Q: An exposed phenylalanine sits on a helix of the target, the transcription antitermination factor NusG from Flavobacteriaceae. How does this 94-residue minibinder meet it?

Target: MPWYVVVRTKPQHEIKTAQFLEKAGIEVFCPVITEVRQWSDRKRKVTVPLFKSYIFVKIQEKDRNAIFNAPGVLGFLKWLQKPAIAKDDEIEAIRSWLNNDRLGDFQVNQLKEGDEVEIKSGKMTNKKAIVKEVGNKKLKLILNELGWTLTANIQDLV

Starting binder: MSSLVKPIYAALEDRYDNGLPVQDFVEVFAKLVKGKSMDELAELFKETAQDVFGMSEEEAKDTAEGILEVAEDESQLVELIGEYFGDRYLFLHQ

The predicted pose of the binder on its target:
């Protein structure tokens, strides 16, 4: 299927649940970012999920029972009373952004009514994913069937 | 045993038999558990998970704790439990 469903996990289980499902042969996307945290007398970099308490799972019919066997699975995210989905193009766009050294400060936000109006009047850049420039230094990816947006800042290289 | 496990299972069966979305079950579930405290909802979840879905006691407890950690209030807890039961029932009967 050309889309992923969104599995809700226990907090701080996103990576563990994703690893379990991957070992079971299920295609999973659990994007991560680096955060700097204060630890005792110094700062440390930690890898954390970009989407807190959620992972993306590409379900095939044969995988249905395995999903609920994974530790930390709490169900599926809903958007507009239907299962939230991410298209392959949206997943690849997220992956591309996270691999782009010029992008940073990623944030996930709820989709707002203003975002819909901006889509109609803004630039549509990807053939199958909606990307909008917000000023000269910020990009916004519209994840319409998830009910989210992803923003990133364009980093100065100098 | 809670007297609500049978009505919950019957509502899940009715939803499946009539091809209704999970949200329709969630609305029925909310009515069935109206007035229950968060502690009562957690116990009902564990009992239903074991009796209807065959979850082990340990799995049911761990899942209940996870749902309680995510839920901001009783209304959201009811919604999350209902969604869990509806989603899981769908996977058992496909």
């Amino acid at each position: 299927m050309p889309w992923y469903v969104v599995v809700r996990t226990k907090p701080q289980h996103e990576i563990k649940t994703a690893q379990f499902l991957e070992k079971a042969g299920i295609e999973v996307f659990c994007p991560v970012i680096t955060e700097v945290r204060q630890w005792s007398d110094r700062k440390r970099k930690v890898t954390v999920p970009l989407f807190k308490s959620y992972i993306f799972v590409k379900i095939q019919e044969k995988d249905r029972n395995a999903i609920f066997n994974a530790p930390g699975v709490l169900g599926f995210l809903k958007w507009l009373q239907k299962p939230a989905i991410a298209k392959d193009d949206e997943i690849e766009a997220i992956r591309s952004w996270l691999n782009n050294d010029r992008l940073g400060d990623f944030q996930v936000n709820q989709l707002k009514e203003g975002d819909e109006v901006e889509i109609k009047s803004g630039k549509m850049t990807n053939k199958k994913a909606i990307v909008k420039e917000v000023g000269n230094k910020k990009l916004k990816l519209i994840l319409n069937e998830l009910g989210w947006t992803l923003t990133a800042n364009i980093q100065d290289l100098v | 045993m809670s007297s609500l496990v049978k009505p919950i299972y019957a509502a899940l069966e009715d939803r499946y038999d009539n091809g209704l979305p999970v949200q329709d079950f969630v609305e029925v579930f909310a009515k069935l558990v109206k007035g229950k405290s968060m502690d009562e909802l957690a116990e009902l979840f564990k009992e239903t998970a074991q009796d209807v879905f065959g979850m082990s006691e340990e799995e049911a407890k761990d899942t209940a704790e996870g749902i309680l950690e995510v839920a901001e209030d009783e209304s959201q807890l009811v919604e999350l439990i209902g969604e869990y039961f509806g989603d899981r029932y769908l996977f058992l009967h496909q």

A: That is the target's Phe68, and Tyr84, Arg88 and Phe91 of the binder's fifth helix gather around it. The binder's fourth helix reaches a target loop carrying Lys10 and Pro11. All structures and binding effects here are computed estimates, untested by experiment. Each design changes the template, meaning the best binder so far.

Q: True or false: Glu59His/Arg88Phe would cost the binder some binding.

A: False; it is predicted to gain binding. On helix 4, Glu59 only grazes the target's Phe68, whereas His59 rests against the target's Asn69. Position 88 keeps its contact with Phe68, now through an uncharged ring. Either change could be responsible, and both enter the template.

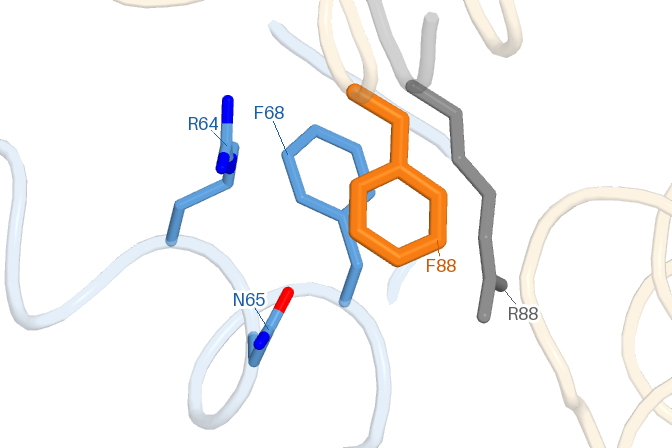
Arg88Phe, with the old side chain in gray, the new one in orange, and the target's Arg64, Asn65 and Phe68 in blue. These views use one predicted model apiece and draw its polar contacts as dashes; the text goes by what most predictions agree on, which may be fewer bonds.

Q: What is the net effect of Glu79Thr/Phe88Ala?

A: A predicted gain in binding. Position 79, on helix 5, has no lasting target contact as either residue. Ala88 still touches the target's Phe68, so a methyl group appears sufficient there, though the two changes cannot be credited separately. Both carry forward.

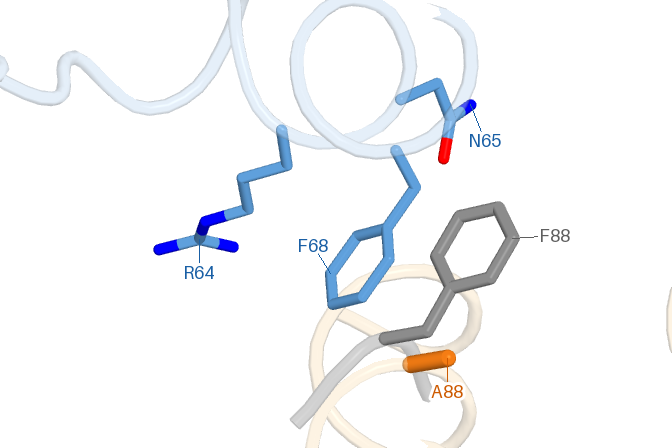
Phe88Ala beside the target's Arg64, Asn65 and Phe68.

Q: Relative to the template, is Gln23Glu tighter or looser?

A: Neither; predicted affinity is about the same. On helix 2, both the amide and the acid merely brush the target's Gln81, which may be why the charge matters little. The binder's Asp62 also gains packing against the target's Lys10. The template keeps Gln23.

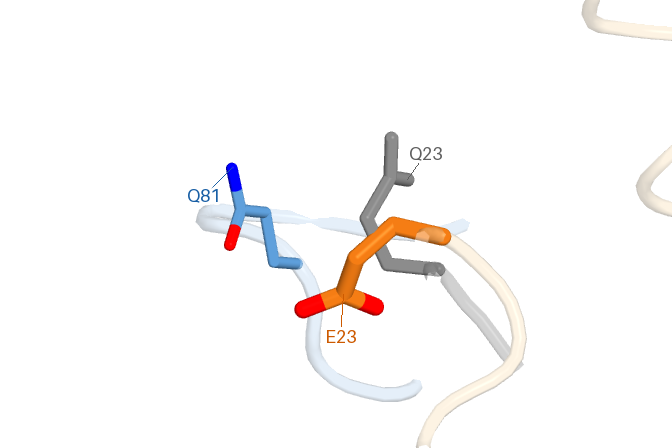
Gln23Glu beside the target's Gln81.

Q: Is Asp87Pro/Ala88Leu something I'd regret ordering?

A: Probably; predicted binding gets far worse. In the template, Asp87 lies against the target's Phe76 and forms a salt bridge with its Lys78, while Ala88 meets its Phe68. The variant cannot be placed reliably. Proline removes the charge and may disrupt helix 5, and leucine's bulk could contribute.

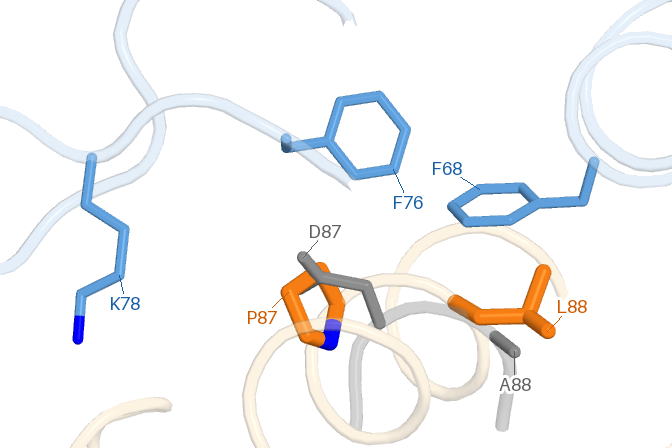
Asp87Pro/Ala88Leu with the target's Phe68, Phe76 and Lys78.

Q: True or false: Gln23Ser/Asp62Tyr would weaken binding.

A: True, and the predicted loss is large. Ser23 gives up a faint contact with the target's Gln81. On helix 4, Tyr62 touches the target's Lys10, Pro71 and Gly72 and hydrogen-bonds to its His13, but the salt bridge from Asp62 to Lys10 is gone. Extra contacts do not guarantee a better design, and neither change can be singled out.

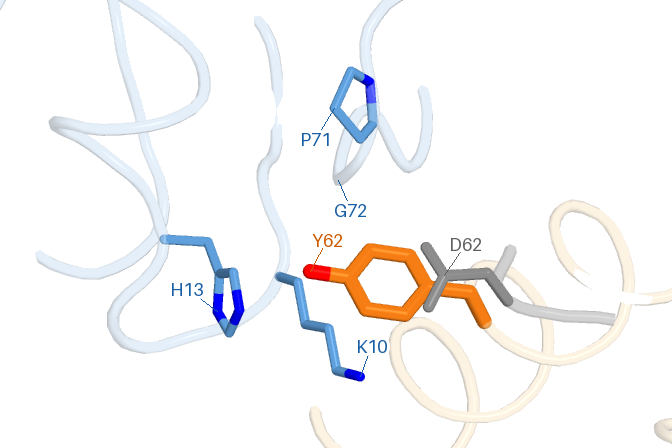
Asp62Tyr among the target's Lys10, His13, Pro71 and Gly72.

Q: What does Glu69Val/Tyr84Met do to binding overall?

A: It brings a large predicted loss. The template's Glu69 rests on the target's Pro11, and Tyr84 spans the target's Phe68 and Leu74. No dependable arrangement emerges for the variant. A flexible methionine may replace a broad ring poorly, but the valine could matter as much.

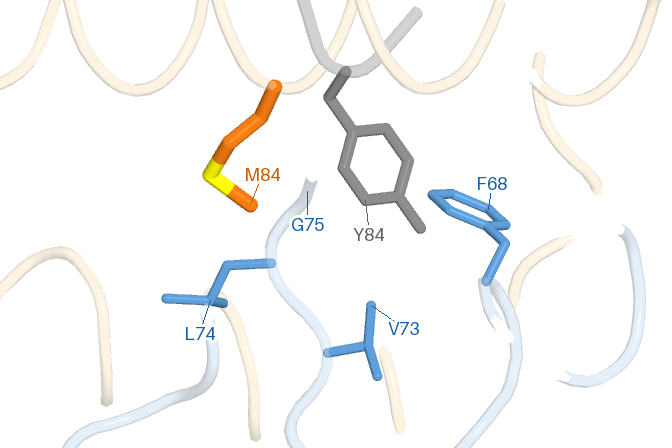
Tyr84Met with the target's Phe68, Val73, Leu74 and Gly75.

Q: Does Glu83Gly make a tighter or a looser binder?

A: Far looser, in the prediction. Glu83, on helix 5, lies along the target's Lys78, and glycine keeps no steady contact. This single change probably costs both an acidic side chain near a positive charge and some helix stability, since glycine makes the backbone more flexible.

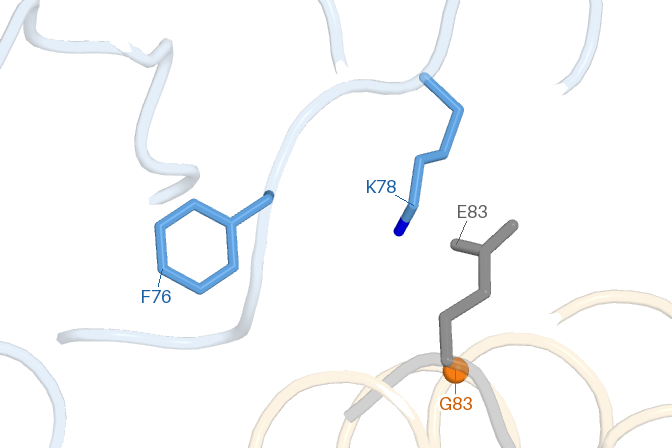
Glu83Gly near the target's Phe76 and Lys78.

Q: Would I regret ordering Thr63Gly/Ala88Pro?

A: Probably; binding is expected to fall sharply. Thr63, on helix 4, skims the target's Val73 and Leu74, and Ala88 sits against its Phe68. The variant's position on the target is uncertain. Both new residues are poor helix formers, so they may unsettle the two main interface helices.

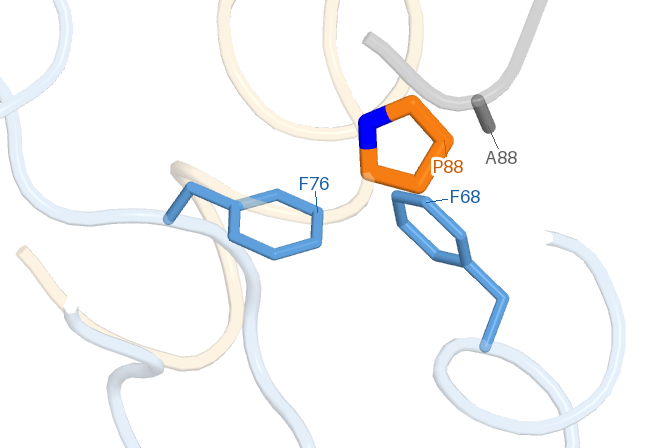
Ala88Pro, with the variant laid onto the template's pose, near the target's Phe68 and Phe76.

Q: True or false: Ile67Glu/Glu69Asp would cost some binding.

A: True; much of the predicted binding is lost. Like Ile67, Glu67 touches the target's Leu74, and it adds a salt bridge to the target's Arg8, but the shorter Asp69 leaves the target's Pro11. The whole binder shifts. Its Phe53 and Met55 reach the target's Phe68, and its His59 hydrogen-bonds to the target's Val73 backbone. Meanwhile its Val70 loses Pro11 and Leu74, and its Asp87 loses the target's Phe76. The new contacts apparently fail to repay the lost packing.

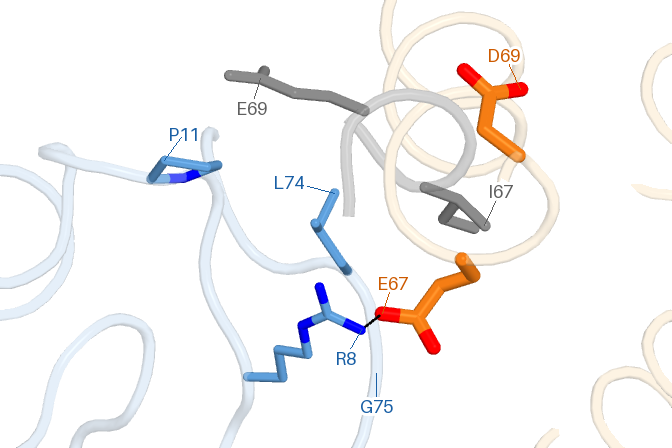
Ile67Glu/Glu69Asp with the target's Arg8, Pro11, Leu74 and Gly75.

Q: What is the net effect of Gly66Gln/Phe91Tyr?

A: A large loss in modelled binding. Gly66, on helix 4, lightly touches the target's Lys10 and Leu74, while Phe91 nestles against its Arg64, Phe68 and Phe76. The variant has no reliable fit. Glutamine might crowd the interface, or tyrosine's hydroxyl might lack a partner among the rings.

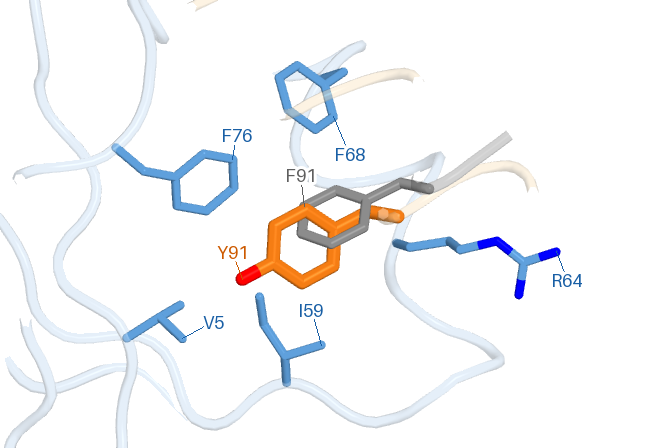
Phe91Tyr with the target's Val5, Ile59, Arg64, Phe68 and Phe76.

Q: Is Glu69Val/Asp87Tyr tighter or looser than the template?

A: Much looser, by prediction. Val69 loses the target's Pro11. Tyr87 keeps the target's Phe76 and reaches its Pro83, but gives up the salt bridge to its Lys78. The binder's Glu83 now pairs with that lysine, and its Val70 meets the target's Arg8, seemingly without making up for the two replaced acids.

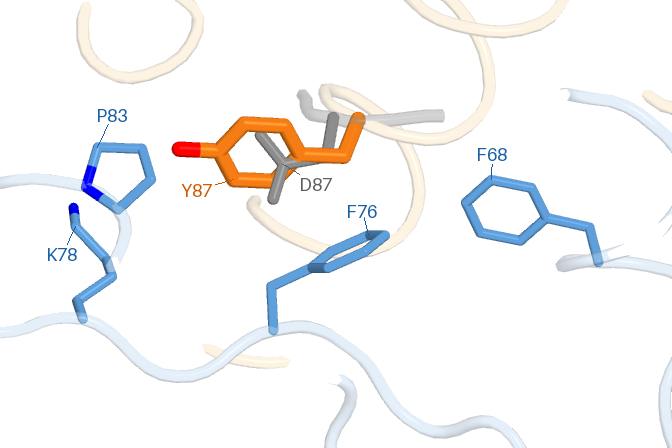
Asp87Tyr with the target's Phe68, Phe76, Lys78 and Pro83.

Q: Binding-wise, would I regret Thr63Phe/Ala88Met?

A: Probably; computed binding is far worse. Thr63 just reaches the target's Val73 and Leu74, and Ala88 meets its Phe68, but the variant's contacts are too uncertain to read. Crowding is plausible. An earlier template accommodates phenylalanine at 88, however, so size at that position is not a sufficient explanation.

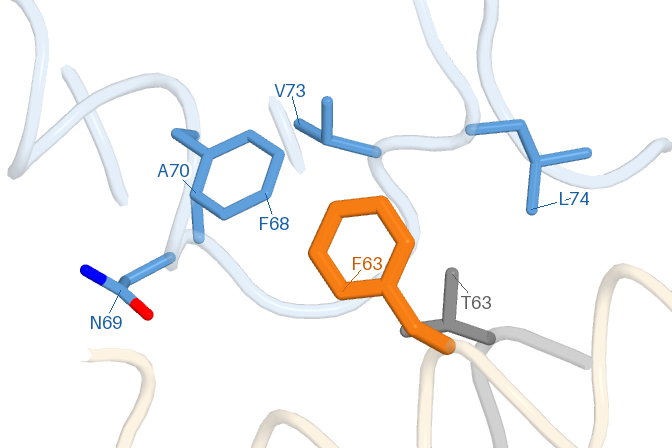
Thr63Phe near the target's Phe68, Asn69, Ala70, Val73 and Leu74.

Q: True or false: Leu80Lys would reduce binding.

A: True, with a large predicted drop. Leu80, on helix 5, has only a glancing contact with the target's Arg8, yet with lysine the binder finds no convincing placement. A positive charge beside arginine may be repelled, or the leucine may help hold the binder's own helices together.

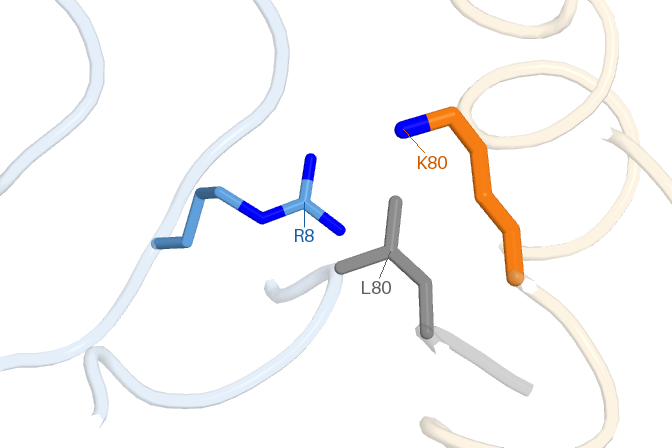
Leu80Lys beside the target's Arg8.

Q: Where does Glu69Asn/Gln94Trp leave binding, on balance?

A: Far lower, according to the prediction. Asn69 loses contact with the target's Pro11. At the binder's tail, Trp94 leans on the target's Arg64 in place of glutamine's hydrogen bond. Every design replacing Glu69 fares badly, which suggests that its long acidic side chain matters, though each includes a second change.

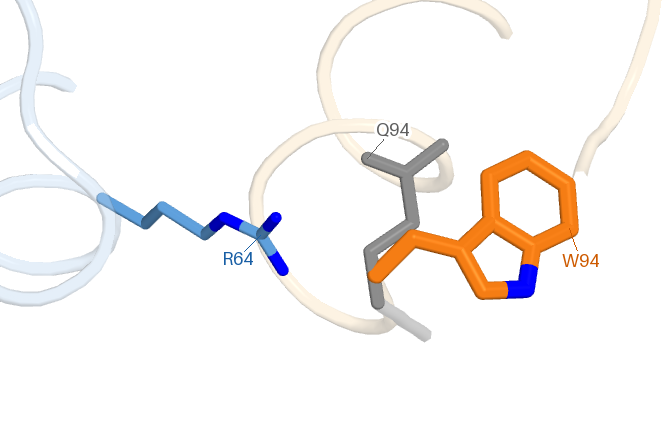
Gln94Trp beside the target's Arg64.

Q: Tighter or looser with Phe91Ala?

A: Tighter, as modelled. Ala91 retains the target's Arg64 and Phe68 while losing its Phe76, and the binder's Asp87 gains contact with Phe68. Removing the ring may let helix 5 settle more comfortably against the target. Here one change earns the credit, and Ala91 joins the template.

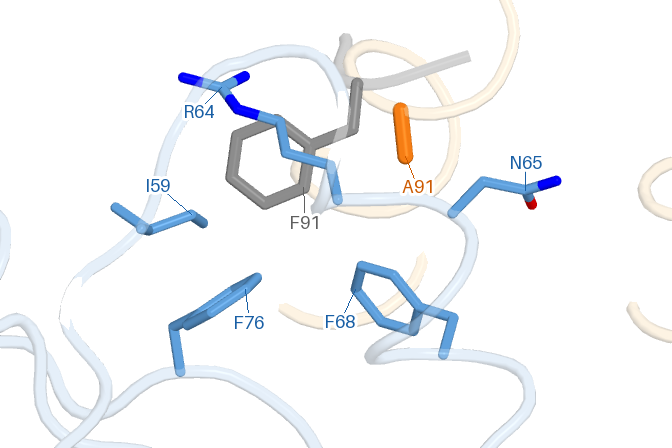
Phe91Ala with the target's Ile59, Arg64, Asn65, Phe68 and Phe76.

Q: Is Gln23Phe an order I'd regret?

A: Not really; predicted binding is essentially unchanged. Glutamine rests against the target's Gln81 in this template, and phenylalanine does the same. That contact seems to have little chemical preference, and Gln23 stays.

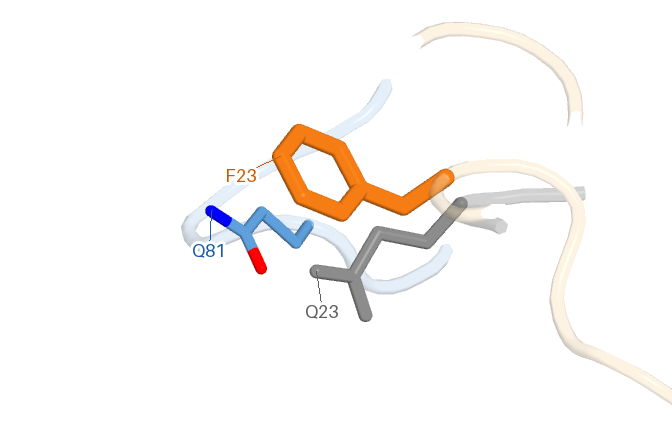
Gln23Phe beside the target's Gln81.

Q: True or false: Ile67Arg/Gln94Phe would sacrifice binding.

A: True; the expected loss is large. Ile67 covers the target's Leu74, while Gln94 now only grazes its Glu61. The variant yields no trustworthy complex. Both charged replacements at 67 appear in much poorer designs, consistent with Leu74 preferring a nonpolar neighbor, although neither comes alone.

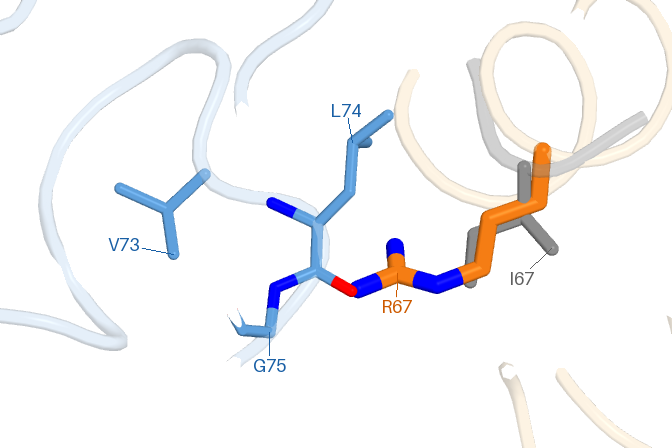
Ile67Arg, with the variant laid onto the template's pose, near the target's Val73, Leu74 and Gly75.

Q: What is the net effect of Asp62Leu/Leu80Phe?

A: Essentially none on predicted binding. Leu62 loses the salt bridge to the target's Lys10 but still touches it and adds the target's Pro71. The binder's Glu69 now pairs with Lys10, perhaps compensating. Phe80 lies against the target's Arg8, as leucine does. The template stays as it is.

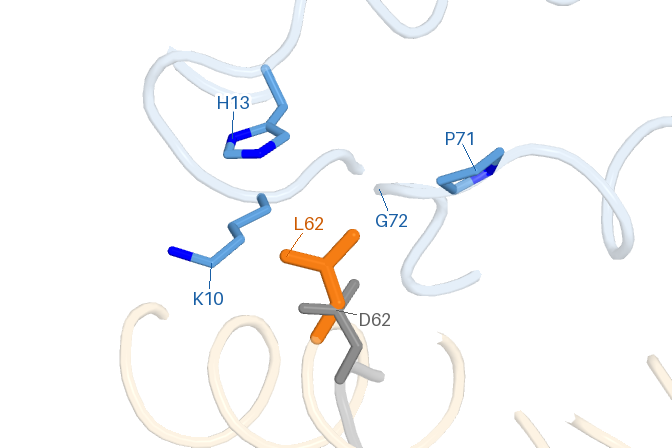
Asp62Leu among the target's Lys10, His13, Pro71 and Gly72.

Q: Which design is best overall?

A: The one carrying Glu59His/Glu79Thr/Arg88Ala/Phe91Ala, which is predicted to bind far better than the start.

Its sequence: MSSLVKPIYAALEDRYDNGLPVQDFVEVFAKLVKGKSMDELAELFKETAQDVFGMSEEHAKDTAEGILEVAEDESQLVTLIGEYFGDAYLALHQ

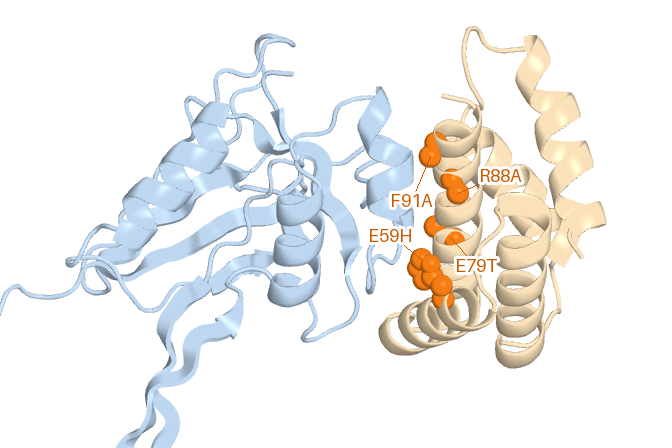
The whole final complex, with the target in pale blue, the binder in pale orange, and side chains that differ from the start as orange spheres.

Q: So what does this target want from a binder?

A: The predictions favor a helix lying across the target's Phe68, with aromatic Tyr84 and small alanines at binder positions 88 and 91. The evidence for smallness is clearest at 91. They also favor the binder's acidic Glu83 and Asp87 beside the target's Lys78.

On helix 4, they favor nonpolar Ile67 and Val70 against the target's Leu74, Glu69 on its Pro11, and possibly His59 at its Asn69. An acid within reach of the target's Lys10 looks useful, whether from binder position 62 or 69. Binder position 80 suits a hydrophobic residue next to the target's Arg8, while position 23 accepts glutamine, glutamate or phenylalanine.

The predictions argue against lysine at 80 and glycine at 83. Less directly, because the evidence comes from paired changes, they also discourage a charge at 67, replacing Glu69 or Asp87, and adding proline or glycine elsewhere in the interface helices.